Student: The target is a helix-turn-helix protein from Actinomycetota: MLTPERWSEFADLLDQTRKTRHLSIRATARLAGVPATTVQGWLDGTHNPSPTSRPQFLRLVSELGLDQKLPPGC

The starting antibody Fv is: VH: QVQLVQSGAEVKKPGSSVKVSCKASGYTFTKHYLSWVRQAPGQGLEYLGYINPSNGETNYNDKFKGRVTITADKSTSTAYMELSSLRSEDTAVYYCARPGENRGQGLLAVWGQGTMVTVSS VL: DVVMTQSPLSLPVTLGQPASISCRSSQSLELLNGSNLLYWFQQRPGQSPRRLIYKASNRDSGVPDRFSGSGSGTDFTLKISRVEAEDVGVYYCMQSYENPYTFGQGTKLEIK

Backbone model:
Amino acid sequence: MLTPERWSEFADLLDQTRKTRHLSIRATARLAGVPATTVQGWLDGTHNPSPTSRPQFLRLVSELGLDQKLPPGC
Amino acid sequence: QVQLVQSGAEVKKPGSSVKVSCKASGYTFTKHYLSWVRQAPGQGLEYLGYINPSNGETNYNDKFKGRVTITADKSTSTAYMELSSLRSEDTAVYYCARPGENRGQGLLAVWGQGTMVTVSS
Amino acid sequence: DVVMTQSPLSLPVTLGQPASISCRSSQSLELLNGSNLLYWFQQRPGQSPRRLIYKASNRDSGVPDRFSGSGSGTDFTLKISRVEAEDVGVYYCMQSYENPYTFGQGTKLEIK
């Protein structure tokens, strides 16, 4: 898992990327296959994705083209 | 005003355990990670680990070989660090510390006053 | 573990003169967005550490502007433009890029 700071920095990048693509929180949640509250939790940057939601998180990262920007240890 | 107030000094025998408390006030306890750092007399700073009080997730410095346990009690806004199997080289001042208030403002911005733990036979 | 190496370990300085402390990490601390996860702390005699600089170059509020941090990657510097008597103490760098977080050995600043 990432250190809190590295997670927070990646969460900001994720939020910036979804906004640049004009994706609402709800639309981002549909893309990842999770509830909107799960996406909000990821974007808050306060903790790493849960083990249960990690596959869906990684799918969202890939869908947004951010695979190469995800720090090692994810 | 943000404060981290630690429990009082302790004198312990080798082989025993110590549990130091860090009571937080002036902010939402679950909003911020809490870190523990120690300093042996005349020596530098050494990181022990951190806890996310919102979910109890921890990370520990492996140097301590599982002797460190960090916990948090949301109902009292208090974090604890327990060090077991104490040795004389564990004699140190133990600090808790919190990040900056806002996202991106970094780690270890607010420090407790420190707790002296002396391990002697 | 990331090794943080400070130099010098002892720094006698004449009042009013500049001081410079080097910190070198065994691996890069730089994120893709250009931030560096490097910190500077001051510990005055008998006190808890006090954060001076976060993320290599950001001065905390209440820290005098004679303190500045610079550097990126593996090579970082804390500068004091004009040393004052209240600056006596030990200065530590720290990295938060990788667990466990690690500190430099400390640099003891003294007035000659």

Tutor: Every structure and change in binding here is a computational prediction, not a measurement.

Student: Numbering each chain sequentially, what does VH L107->R do?

Tutor: Predicted binding is weaker. In CDR-H3, L107 rests against target E5. Arginine might seem a natural partner for glutamate, but it cannot be placed reliably, so the contacts offer no explanation.

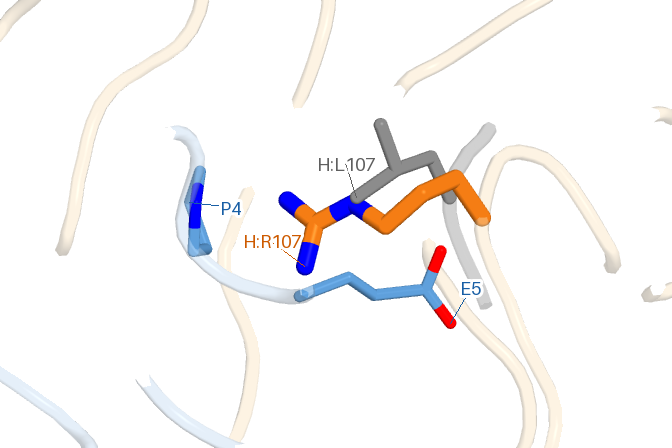
VH L107->R near target P4 and E5, with the old side chain gray, the new one orange and target residues blue. The close-ups each come from a single predicted structure, whose polar contacts are dashed; the description keeps to bonds found in a majority of the models.

Student: And VL Y101->D, in CDR-L3?

Tutor: It scores far below the parent. The tyrosine lies against target T3, while the aspartate's position is uncertain. A negative charge may be unwelcome near this acidic helix.

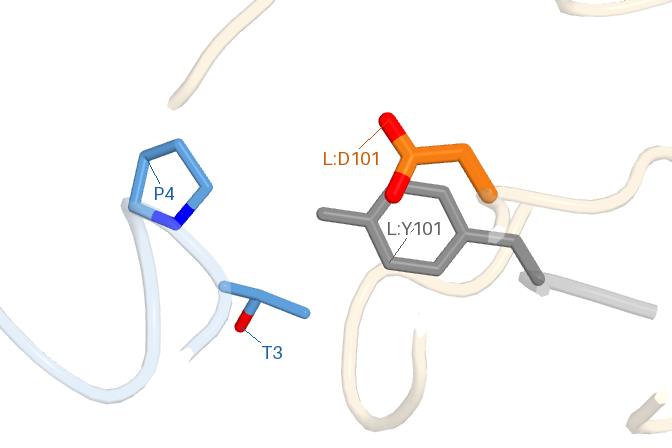
VL Y101->D beside target T3 and P4.

Student: What about VL Y97->F in the same loop?

Tutor: Predicted binding is essentially unchanged. Both residues pack against target R6 and hydrogen-bond to it through their backbone, so the hydroxyl appears dispensable.

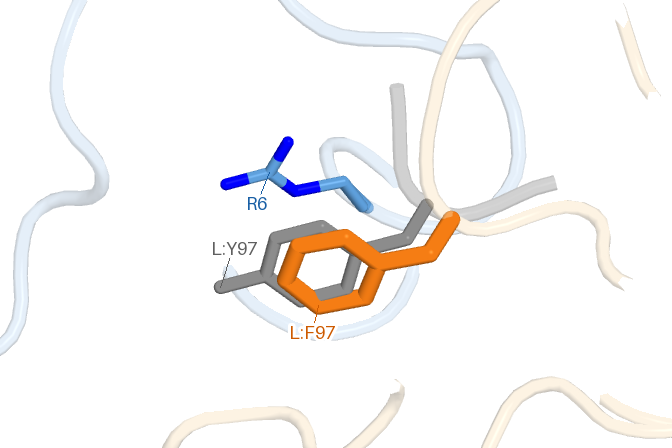
VL Y97->F beside target R6.

Student: And a larger ring, VL Y97->W?

Tutor: It scores about level with the parent. Tryptophan keeps the same contacts with target R6, suggesting that any of these aromatic rings will serve. Y97 stays.

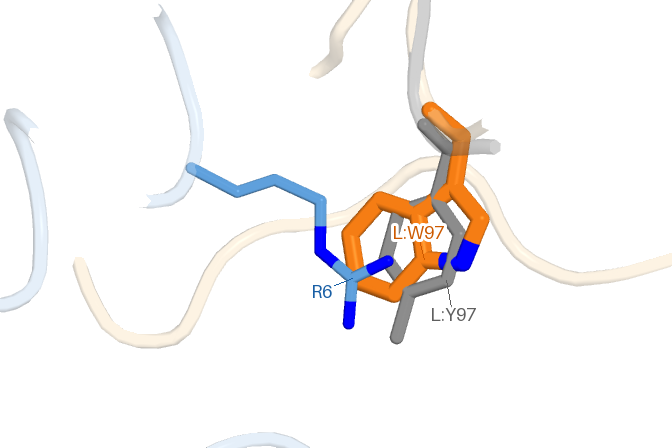
VL Y97->W beside target R6.

Student: How does VH L107->Y + VL S96->R fare?

Tutor: Predicted binding is much weaker. Both original residues meet target E5, the leucine by packing and the CDR-L3 serine by a hydrogen bond. Neither replacement has a dependable modelled position. Larger side chains may crowd E5, but the trial cannot assign blame to either.

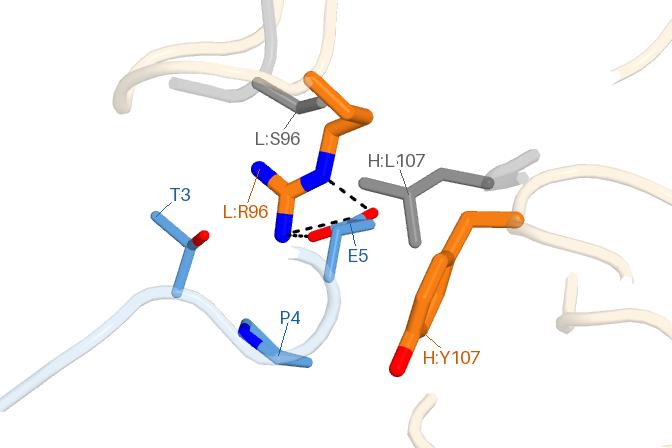
VH L107->Y + VL S96->R around target T3, P4 and E5.

Student: What happens with VL L31->Y, in CDR-L1?

Tutor: It scores above the parent and replaces it. Like leucine, tyrosine packs against target R6 and E9, and its broad ring may cover them better. Elsewhere, the backbones of VH T30 and K31 gain hydrogen bonds to target H47 and T46, while VH Y33 and R103 lose bonds to the target backbone, so the benefit need not be local.

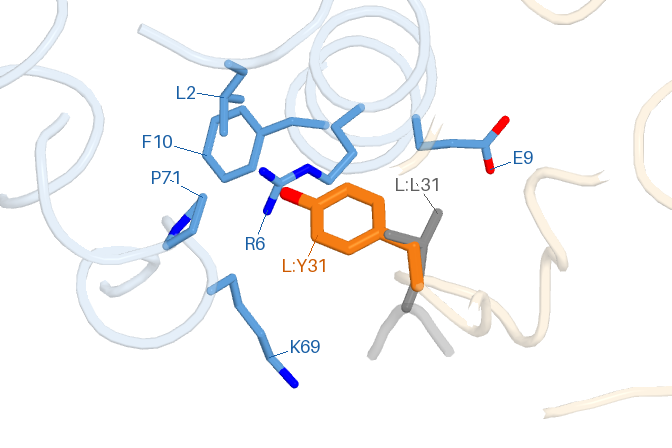
VL L31->Y among target R6, E9, F10 and K69.

Student: From that parent, what does VH R103->K + VL S35->V give?

Tutor: Weaker predicted binding. In CDR-H3, R103 forms salt bridges with target D12 and D15 and also lies against A11, D44 and G45. Lysine retains only the D12 contacts and a hydrogen bond to the target L43 backbone. In CDR-L1, valine still touches target E9 but loses serine's hydrogen bond to it. Either loss could matter.

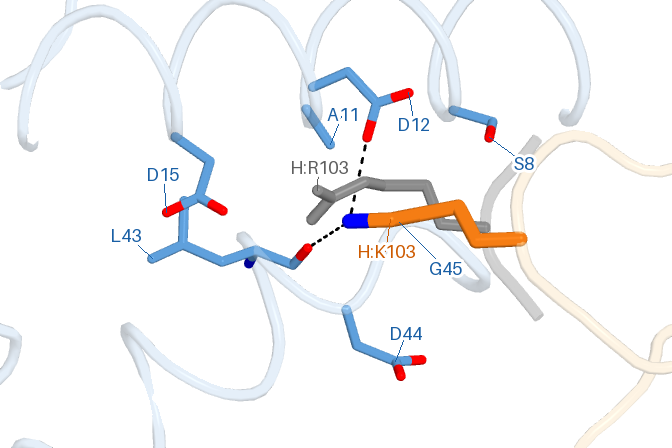
VH R103->K with target D12, D15, L43 and D44.

Student: How about VL L32->W?

Tutor: That scores below the parent. This CDR-L1 leucine sits against target F10, L13 and K69. Tryptophan keeps those partners and even hydrogen-bonds to the K69 backbone, but VH K31 and VL S35 lose contacts. Perhaps fitting the bulkier ring shifts the rest of the interface.

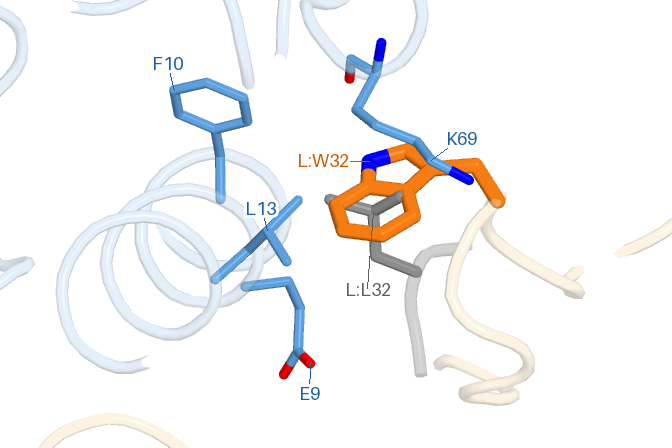
VL L32->W against target E9, F10, L13 and K69.

Student: And VH K31->L + VL S35->N?

Tutor: Binding is predicted to be weaker. In CDR-H1, K31 packs against target T46 and bonds through its backbone to T46 and H47, whereas leucine only grazes T46. VH T30 and N52 also lose bonds to H47. Asparagine preserves serine's contacts with target E9, which casts suspicion on the VH mutation without isolating it.

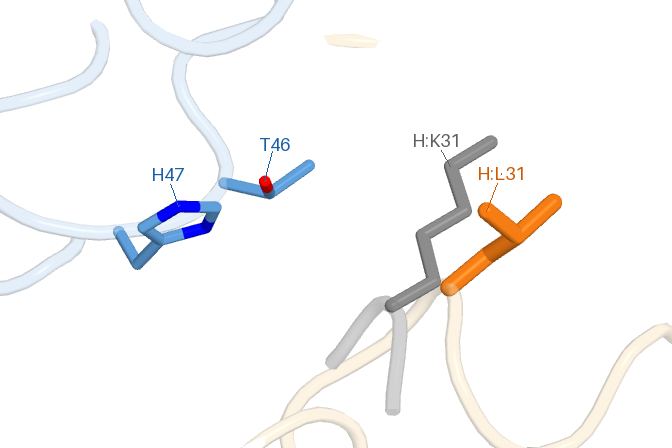
VH K31->L beside target T46 and H47.

Student: What comes of VH Y33->L + VH R103->A?

Tutor: The pair scores far below the parent. In CDR-H1, Y33 touches target P4, T46 and H47 and bonds to the N48 backbone; leucine keeps only P4. Alanine still touches target D12 but gives up arginine's salt bridges and its bond to L43. Both mutations strip away polar contacts, and their costs cannot be separated.

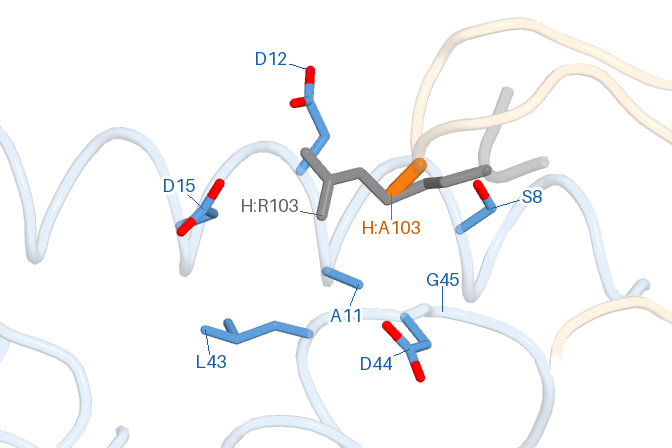
VH R103->A with target D12, D15, L43 and D44.

Student: What does VH Y50->Q do, in CDR-H2?

Tutor: It makes predicted binding weaker. Tyrosine lies against target P4, which glutamine hardly reaches. Aromatic faces pair well with proline rings, so that lost packing is a plausible cause.

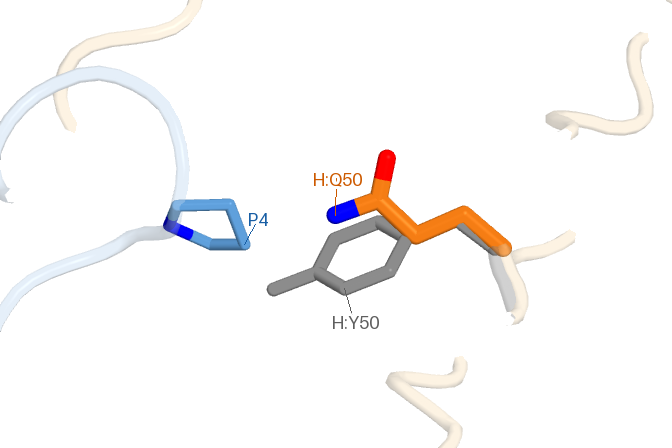
VH Y50->Q near target P4, with the old binder laid onto the new pose.

Student: And VH G104->K, in CDR-H3?

Tutor: Predicted binding is stronger, and this becomes the parent. Glycine's backbone hydrogen bond to target S8 gives way to a salt bridge with D12, while neighbouring VH R103 picks up bonds to S8 and the D44 backbone. Extra positive charge seems to suit this acidic patch, despite lost contacts at VH T30 and K31.

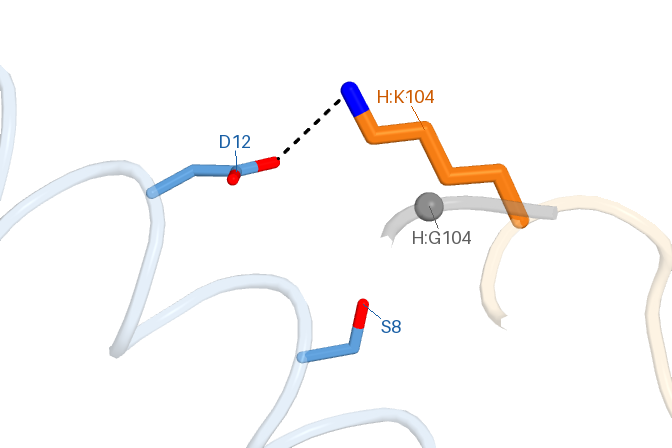
VH G104->K beside target S8 and D12.

Student: What about reversing a charge with VH E57->R?

Tutor: It scores about the same as the parent. This CDR-H2 glutamate has no lasting target contact, and arginine only brushes target N48, S50 and P51. The position looks peripheral, and E57 stays.

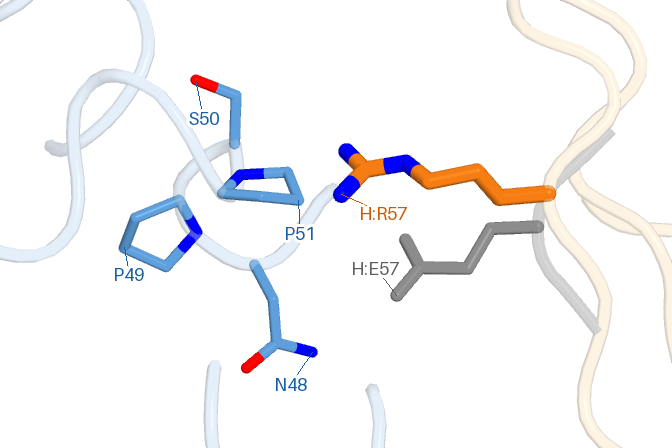
VH E57->R near target N48, P49, S50 and P51.

Student: How does VL Y31->V compare?

Tutor: It scores below the parent. By now the tyrosine packs against target L2, R6, E9 and K69 and hydrogen-bonds to the K69 backbone. Valine reaches only E9. Together with the leucine comparison, this suggests the site rewards a long aromatic side chain.

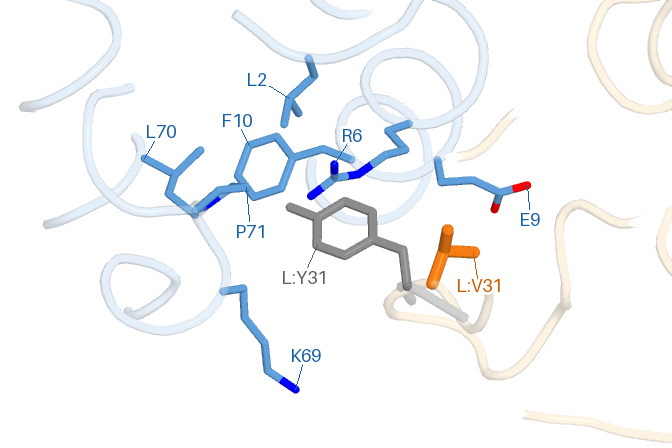
VL Y31->V among target L2, R6, E9 and K69.

Student: And VH K104->R + VL Y101->P?

Tutor: Predicted binding is stronger, and both mutations are kept. Arginine maintains the salt bridge with target D12, while proline gives up tyrosine's contact with T3. Elsewhere, VH Y33 gains a hydrogen bond to target E5 and VL N33 bonds to E9, though VL Y31 loses some packing. Neither mutation can be credited alone. Since this design does without VL Y101, aspartate's earlier penalty may reflect its charge more than the missing ring.

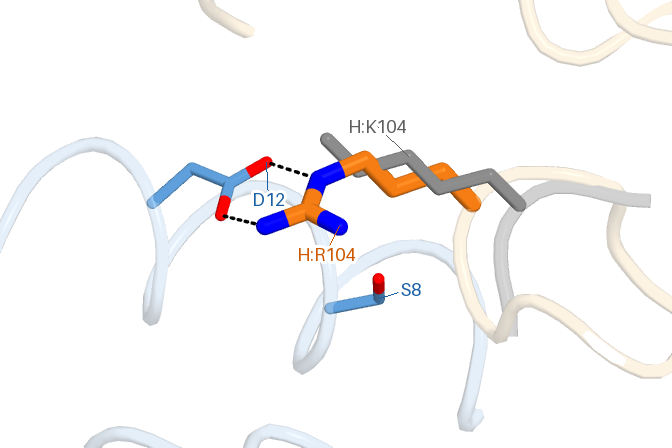
VH K104->R beside target S8 and D12.

Student: Which design ranks highest overall?

Tutor: The one carrying VL L31->Y + VH G104->R + VL Y101->P. It scores far above the start, with moderate confidence in its predicted interface. Its sequence is: VH: QVQLVQSGAEVKKPGSSVKVSCKASGYTFTKHYLSWVRQAPGQGLEYLGYINPSNGETNYNDKFKGRVTITADKSTSTAYMELSSLRSEDTAVYYCARPGENRRQGLLAVWGQGTMVTVSS VL: DVVMTQSPLSLPVTLGQPASISCRSSQSLEYLNGSNLLYWFQQRPGQSPRRLIYKASNRDSGVPDRFSGSGSGTDFTLKISRVEAEDVGVYYCMQSYENPPTFGQGTKLEIK

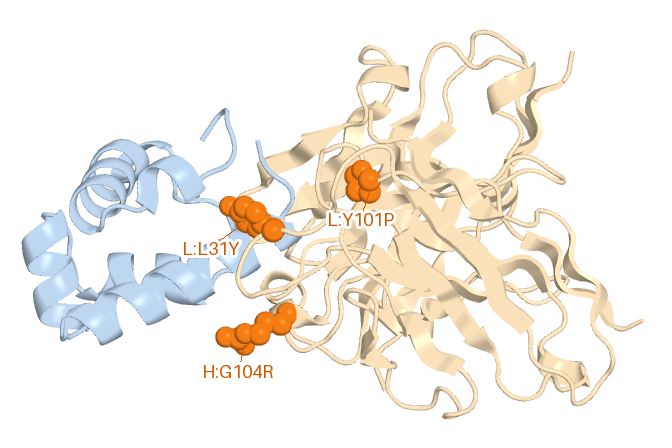
The whole final complex, with the target pale blue, the binder pale orange and side chains that differ from the start as orange spheres.

Student: So what does this target want from a binder?

Tutor: The predictions favor positive charge facing target D12: arginine at VH 103, which also reaches the backbone of target L43 and D44, and lysine or arginine at VH 104. They favor tyrosine at VH 50 against target P4, probably at VH 33 too, and at VL 31 across target R6 and E9. Leucine suits VH 107 beside target E5 and VL 32 against target F10 and L13. VL N33, S35 and K55 supply polar partners for target E9, and VL 97 accepts tyrosine, phenylalanine or tryptophan.

They disfavor bulkier residues around target E5, tryptophan at VL 32, aspartate at VL 101 and smaller side chains at VL 31 or VH 50. Shortening VH R103 also looks costly, though that evidence comes only from paired mutations.